# Editing a nanobody against a type I restriction endonuclease

The target is a type I restriction endonuclease from Caulobacteraceae.

Target sequence: MSEYRLAEKPALDALTSMGYAALHHEAAMVMRQEANRVLLKSVLLEALQALNEGLGAEDAEAIYSDLSTLSDNEEWQRRLRGAYSRRLKGEAKDKPVTLIDFKRPDRNRYHVVRQFKVEAQRSRIADLVVFVNGIPLVVIEAKCPLKAADRSGQAFEQIKQYERDIPRLFYPNAFNIVTDGMATLYGATGAPAKFYAPWPDPWGATSCGPMATCRPTRQSSTSPRT

Starting nanobody, numbered sequentially along the chain: QVQLVESGGSLVQPGGSLRLSCAASGRTFGLEGLGWFRQAPGKEREFVAAIFLSTGSLNYADSAKGRFTLSRDNTKNTVYLQMNSLKPDDTAVYYCAALIKERSGSSPEYELYWGQGTQVTVSS

Predicted structure:
């Protein structure tokens, strides 16, 4: 138990130092509707209205409902990058809807939830889930002992288990992280362990805003010190 | 520390109604959400309903939609849960919960604070 806290705490501390607001799963239920749903509804509704001129509460509810039924990761990523349009109430034409503001990242809402439970036929609890505007973009599994090069280890099997058992969490997912506090690997949803790449300094080397809005540095070749 | 005082729990017959209230007092800086969870004997505590205070946004668990209505005194840190069409499955201790955004060291963190609970029993 304390080994997992030692691996989880560096990631959590890095995220909170970037401005992510931390909370436990139970506290997140105030923002969330049900434990079988993965969006932080209250946060998403607020962000939609703040980021999109003329988008009212009824429009935001409709968008929440639409996103809640989307089960295609590729389409999620297209929408997150700005390829999403809707007919707003009282308007004749479709209008772009911004889910994440990449030009003004300080306008987004940033949360990290510890022990994120997703209820399903086989319910699972993810160690950390990173949210932008209430959308779960990164799943982090913290394990000890874990060797940095062990791509078939227990942490990878647990991520694969989550992908099978609680797939809803991964539909909007940008990538997964496996860490033991000393070494960190990252990989796309669905990738086998051998395609997870080392992330030499994920928690302190590069400042580009919240981690979920930046591509991981491919190696340490471009990481600044301090 | 925030203090939460619940009231209104009672024994009612199936199909009946109750109104629960919760007043938040004491240290309320950072209070961002207020609502209700419940715990039946032998079960995990589960979310019922909450209001996100900055926007007035309401969240309801699926089990509460259409039967329970959460409302807020427009001038106070007090919330009410109107429970209608009560069923035996609604029998539980109902806890008021406050979501407070706190600064822990240099970082923001949300904490959930609990009242002592009020018993609701739905039985003939």
């Amino acid at each position: 138990m304390s080994e997992y806290r030692l691996a989880e705490k560096p990631a959590l501390d890095a995220l909170t130092s970037m401005g992510y607001a931390a909370l436990h799963h139970e506290a997140a239920m105030v923002m969330r509707q049900e434990a079988n749903r993965v969006l932080l509804k209250s946060v998403l509704l607020e962000a939609l209205q703040a980021l999109n001129e003329g988008l009212g509460a009824e429009d935001a509810e409709a968008i929440y409902s639409d996103l809640s039924t989307l089960s295609d990761n590729e389409e999620w990523q297209r929408r997150l990058r700005g390829a999403y349009s809707r007919r707003l109430k009282g308007e004749a034409k479709d209008k772009p809807v911004t889910l994440i503001d990449f030009k003004r990242p300080d306008r987004n809402r940033y949360h990290v939830v510890r022990q994120f439970k997703v209820e399903a036929q086989r319910s699972r609890i993810a160690d950390l889930v990173v949210f932008v505007n209430g959308i779960p973009l990164v799943v982090i599994e913290a394990k000890c002992p874990l060797k940095a090069a062990d791509r078939s280890g227990q942490a990878f099997e647990q991520i694969k288990q989550y992908e099978r058992d609680i797939p809803r969490l991964f539909y909007p997912n940008a990538f997964n992280i496996v860490t033991d506090g000393m070494a960190t690997l990252y990989g796309a949803t669905g990738a086998p362990a051998k395609f997870y790449a080392p992330w030499p300094d994920p928690w302190g080397a590069t400042s580009c805003g919240p981690m979920a809005t930046c591509r991981p540095t491919r190696q340490s070749s471009t990481s600044p010190r301090t | 520390q925030v203090q939460l005082v619940e009231s209104g729990g009672s024994l009612v017959q199936p199909g009946g109604s109750l109104r629960l209230s919760c007043a938040a007092s004491g240290r309320t800086f950072g209070l961002e959400g207020l609502g209700w969870f419940r715990q039946a004997p032998g079960k995990e505590r589960e979310f019922v309903a909450a209001i996100f205070l900055s926007t007035g946004s309401l969240n309801y668990a699926d089990s509460a939609k259409g039967r329970f209505t959460l409302s807020r005194d427009n001038t106070k840190n007090t919330v009410y849960l109107q429970m209608n069409s009560l069923k035996p499955d609604d029998t539980a201790v109902y806890y008021c919960a406050a979501l407070i955004k706190e600064r822990s060291g240099s970082s923001p963190e949300y904490e959930l604070y609990w009242g002592q609970g009020t018993q609701v029993t739905v039985s003939s």

Every structure and every effect on binding here is a computational prediction, not a measurement.

## 1. A50P/F52Y

A50P/F52Y is predicted to be deleterious, so the starting nanobody remains the working design. In CDR2, P50 keeps alanine's contact with target V30, while Y52 still meets target S42 and adds M31. Elsewhere, binder N59 loses its hydrogen bonds to the target backbone, and binder D62 loses its salt bridge to target R37. Proline may distort the local backbone, but the edits cannot be judged separately.

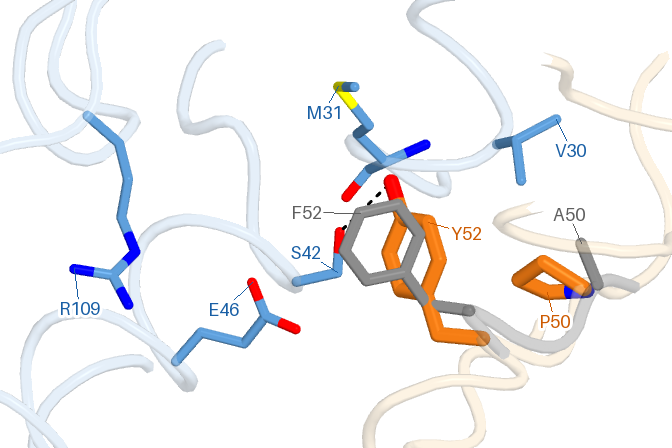
A50P/F52Y near target V30, M31 and S42, with old side chains gray, new ones orange and target residues blue. Each close-up shows one of several predicted models, with close polar atoms joined by dashes; the discussion ignores those that don't recur across predictions.

## 2. A50V/L99K

With A50V/L99K, computed binding goes down sharply, and the mutant is dropped. Previously, binder A50 touches target V30, and L99 in CDR3 rests against target A27 and V30. The mutant cannot be placed reliably, so its contacts are unknown. Burying a charged lysine against this nonpolar patch is a plausible cost, though the larger valine could also crowd it.

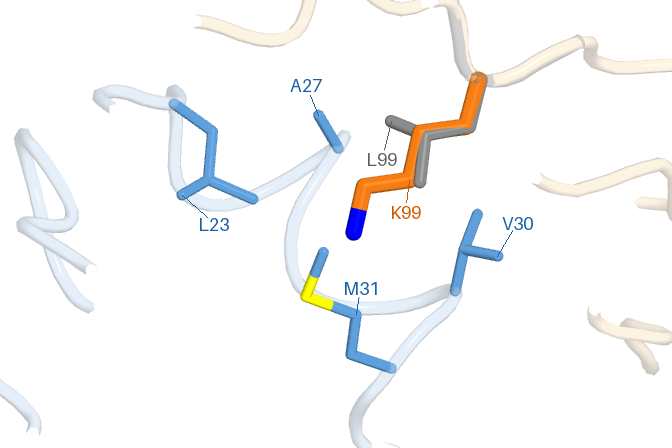
L99K laid onto the working design's pose, beside target L23, A27, V30 and M31.

## 3. S54Y/L112S

S54Y/L112S underperforms in silico and is set aside. In CDR2, S54 grazes target E46, whereas tyrosine finds no lasting partner. In CDR3, L112 lies against target E26 and A27, but the small, polar serine reaches only A27. Binder F52 gains target V30, yet other contacts disappear, including the salt bridge from framework R45 to target E26. These wider losses may contribute to the decline.

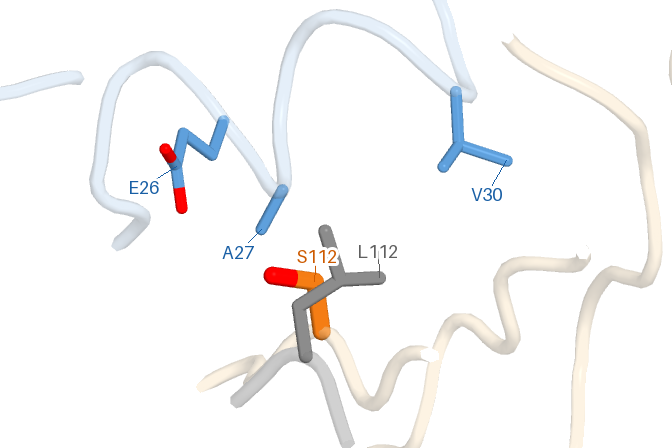
L112S beside target E26, A27 and V30.

## 4. F52P/L99F

Predicted affinity decreases with F52P/L99F, and neither edit is kept. Binder F99 covers more nonpolar surface than leucine, adding target L23 and M31 to A27 and V30. Binder P52, however, gives up phenylalanine's contact with target S42 and only brushes V30. Losing that ring may outweigh the gain, or F99 may fit poorly despite its reach.

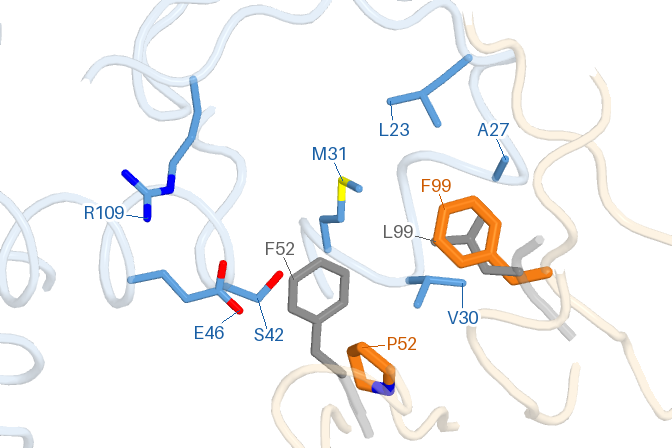
F52P/L99F with target L23, A27, V30, M31 and S42.

## 5. S54R/E109T

The modelled interaction gets stronger with S54R/E109T, which becomes the working design. Where binder S54 only skims target E46, the long, positive arginine forms a salt bridge. In CDR3, T109 touches target A22 more lightly than glutamate does, and binder N59 loses its hydrogen bond to target M31. Both edits make the binder more positive, which may suit a site rich in glutamates, but neither can take sole credit.

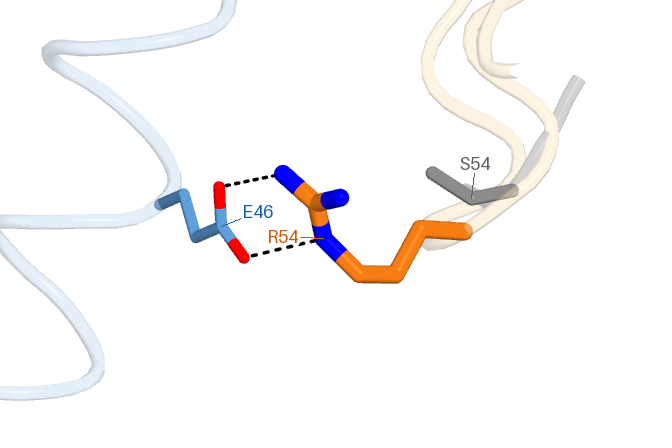
S54R beside target E46.

## 6. N59M/L112Y

N59M/L112Y is predicted to be strongly deleterious and is discarded. In the working design, N59 in CDR2 hydrogen-bonds to the backbone of target V30 and touches Q33, while binder L112 sits against target E26 and A27. No trustworthy arrangement emerges for the mutant. Methionine cannot donate that hydrogen bond, and tyrosine may be too bulky beside the target helix, but this pair cannot show whether either matters.

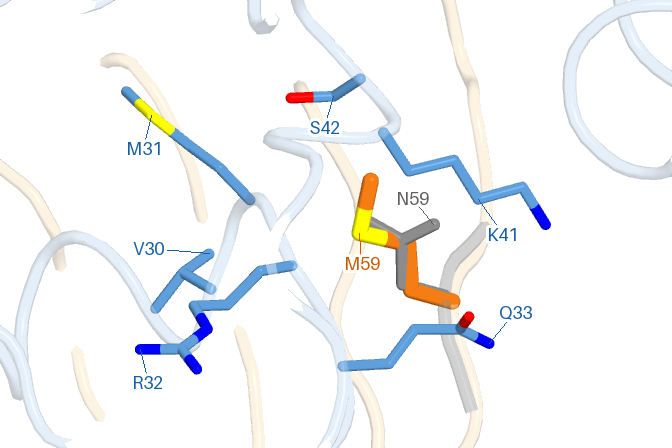
N59M laid onto the working design's pose, near target V30, M31, Q33, K41 and S42.

## 7. F29D/L112F

Predicted affinity decreases steeply for F29D/L112F, so the working design stands. F29 in CDR1 has no persistent target contact, so aspartate there might act through loop shape or charge. Binder L112 again gives way to an aromatic residue, and again the complex is too uncertain to read. The repetition suggests that a ring fits badly against target E26 and A27, although each mutant carries another edit.

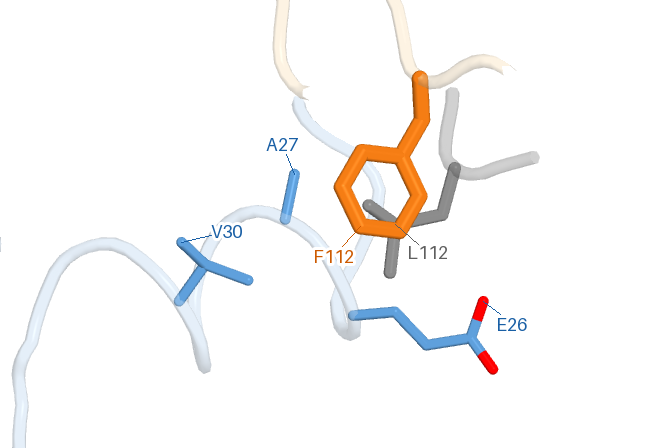
L112F with target E26, A27 and V30.

## 8. F29P/S57L

F29P/S57L outperforms the working design in silico and replaces it. In CDR2, S57 hardly reaches target L45, whereas leucine settles against both L45 and S42. Binder position 29 stays out of contact. The new hydrophobic packing plausibly outweighs the contacts lost between binder T55 and target E46 and between binder L99 and target A27. Proline could also help indirectly by shaping CDR1.

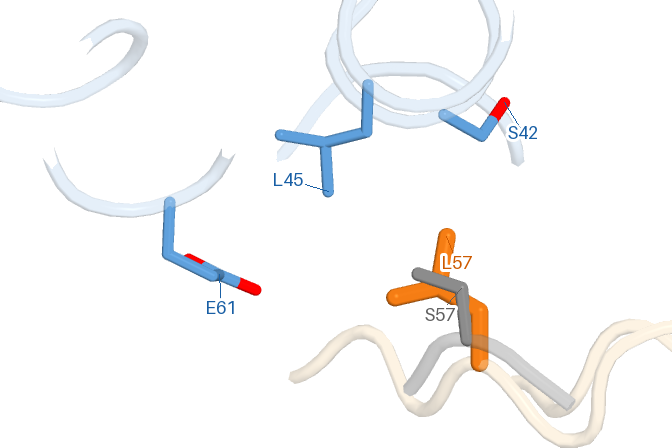
S57L near target S42, L45 and E61.

## 9. Y110V/L112P

Y110V/L112P is predicted to be neutral and is not carried forward. In CDR3, Y110 spreads across target A21, L23, M31 and H111. Valine retains only L23 from that group, but keeps the backbone hydrogen bond to target A22 and adds one to H24. Binder P112 trades target E26 and A27 for H24. New hydrogen bonds, including those from binder N59 and Y60, may offset the lost packing.

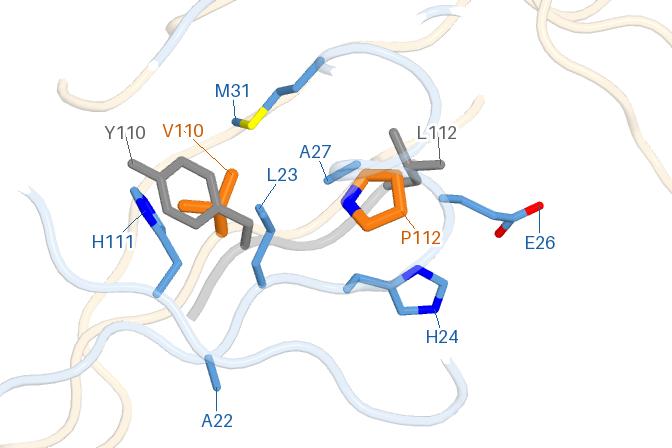
Y110V/L112P with target A22, L23, H24, E26 and A27.

## 10. Y110L/E111N

Computed binding holds about level with Y110L/E111N, leaving the working design in place. Binder L110 keeps the contact with target L23 and the backbone bond to A22, while giving up A21, M31 and H111. Binder position 111 has no regular partner as either glutamate or asparagine. Together with the previous mutant, this suggests that much of the tyrosine ring's packing is dispensable.

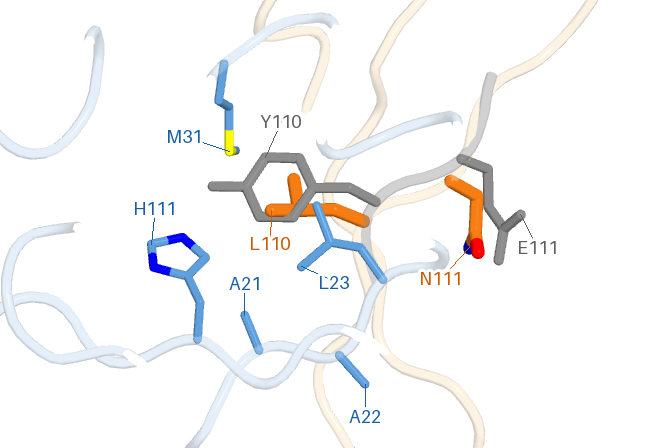
Y110L/E111N near target A21, A22, L23, M31 and H111.

## 11. P29S/F52I

P29S/F52I performs about as well as the working design in silico and is not adopted. Binder I52 holds on to target V30 and S42 but lets go of M31, and position 29 remains outside the interface. Nearby packing is reshuffled, with target V30 losing binder F37 and F47 and gaining A50. A branched hydrophobic side chain appears able to replace the ring at 52, and proline seems unnecessary at 29.

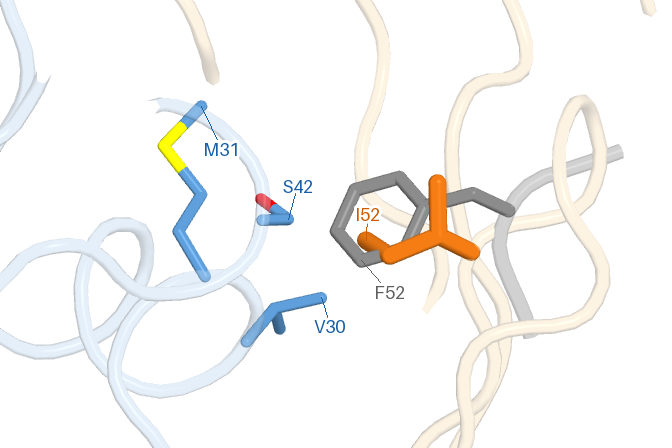
F52I beside target V30, M31 and S42.

## 12. R54N/Y110H

With R54N/Y110H the modelled interaction gets weaker, and the mutant is dropped. Uncharged N54 loses the binder's salt bridge to target E46. Binder H110 still touches target L23 and M31 and hydrogen-bonds to target H111, but the backbone bond to A22 is gone. Valine and leucine both preserve that bond in neutral mutants, so its loss is a reasonable suspect, though R54N may contribute.

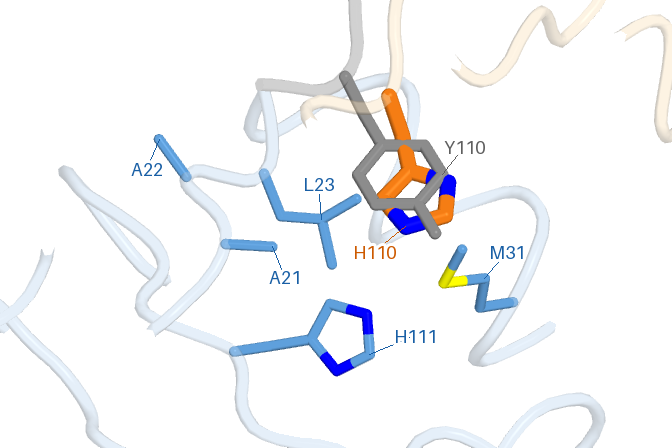
Y110H with target A21, A22, L23, M31 and H111.

## 13. G33A/P108I

G33A/P108I is predicted to be beneficial and becomes the working design. In CDR1, alanine makes a glancing contact with target V30 that glycine lacks. In CDR3, I108 does what proline does, lying against target A21 and pairing with the backbone of A22. Binder Y60 regains a backbone hydrogen bond to target Q33, and binder L99 regains target A27. The edited residues' own contacts explain little, so the loops may simply settle better.

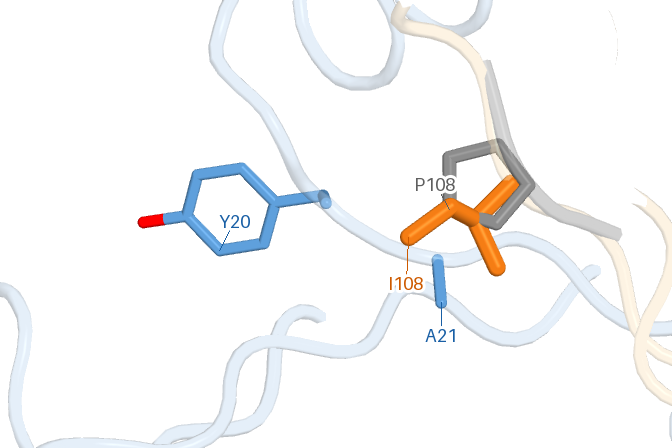
P108I beside target Y20 and A21.

## 14. N59M/I108L

Predicted affinity is essentially unchanged by N59M/I108L, which is not kept. Binder M59 loses the hydrogen bond to target V30 but stretches along M31, Q33, K41 and S42, perhaps an even exchange. Binder L108 reproduces isoleucine's contacts. Since methionine is tolerated here, L112Y is the likelier cause of the large drop in mutant 6, although the surrounding design has changed.

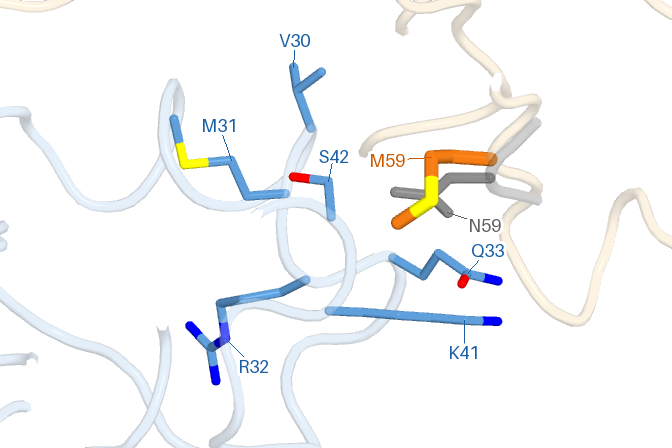
N59M among target V30, M31, Q33, K41 and S42.

## 15. S107T/I108L

S107T/I108L is predicted to be neutral, so the working design stays. In CDR3, threonine's extra methyl group turns serine's faint touch on target T16 into a firmer contact. Binder L108 again meets target A21 and keeps the backbone bond to A22. A little more packing at T16 appears to add nothing appreciable.

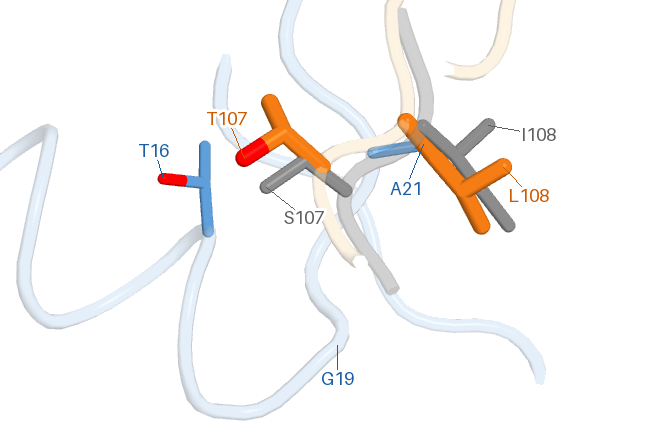
S107T/I108L near target T16, G19 and A21.

## 16. R54S/I108L

R54S/I108L leaves computed binding about the same and is not adopted. Binder L108 preserves the contacts with target A21 and A22, while S54 gives up the salt bridge to target E46. That bridge therefore seems dispensable in this design. The result cautions against crediting arginine alone for mutant 5, and it points more toward Y110H in mutant 12.

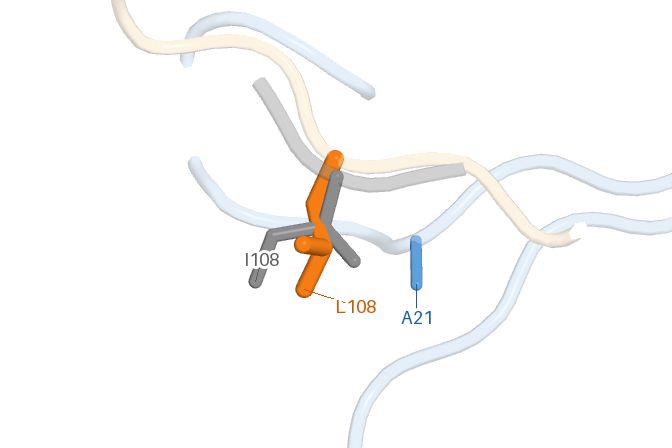
I108L beside target A21.

## The final design and what the target wants

The best design is mutant 13, which carries F29P/G33A/S54R/S57L/P108I/E109T. It far outperforms the starting nanobody in silico, and its interface is predicted with confidence.

Final sequence: QVQLVESGGSLVQPGGSLRLSCAASGRTPGLEALGWFRQAPGKEREFVAAIFLRTGLLNYADSAKGRFTLSRDNTKNTVYLQMNSLKPDDTAVYYCAALIKERSGSSITYELYWGQGTQVTVSS

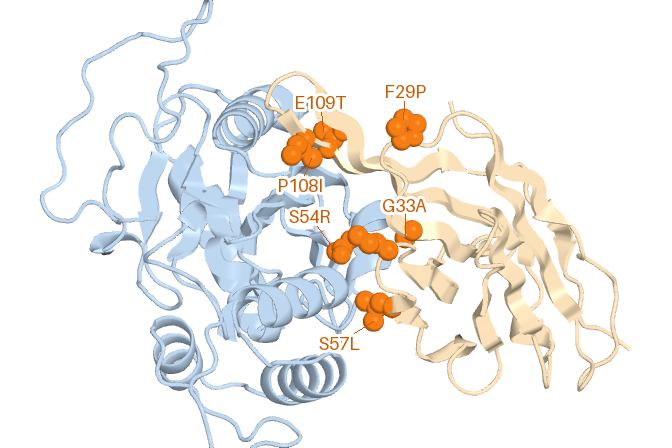
The whole final complex, with the target pale blue, the binder pale orange and side chains that differ from the start as orange spheres.

The predictions favor hydrophobic side chains along the target's helices. Binder L99 covers target A27 and V30, phenylalanine or isoleucine at 52 covers V30 and S42, and leucine at 57 reaches S42 and L45. They also favor CDR3 backbone pairing with target A22, with isoleucine or leucine at 108 and tyrosine, leucine or valine at 110.

The framework supplies aromatic packing through F37, F47 and W114, and its E44, R45 and D62 form salt bridges with target K117, E26 and R37, respectively. No mutant tests these positions directly. Position 54 tolerates arginine or serine, 59 asparagine or methionine, and 107 serine or threonine.

The predictions most strongly disfavor mutants with lysine at 99 or an aromatic ring at 112. They also argue against proline at 50 or 52, histidine at 110 and serine at 112. Because the edits come in pairs, each of these preferences remains an inference.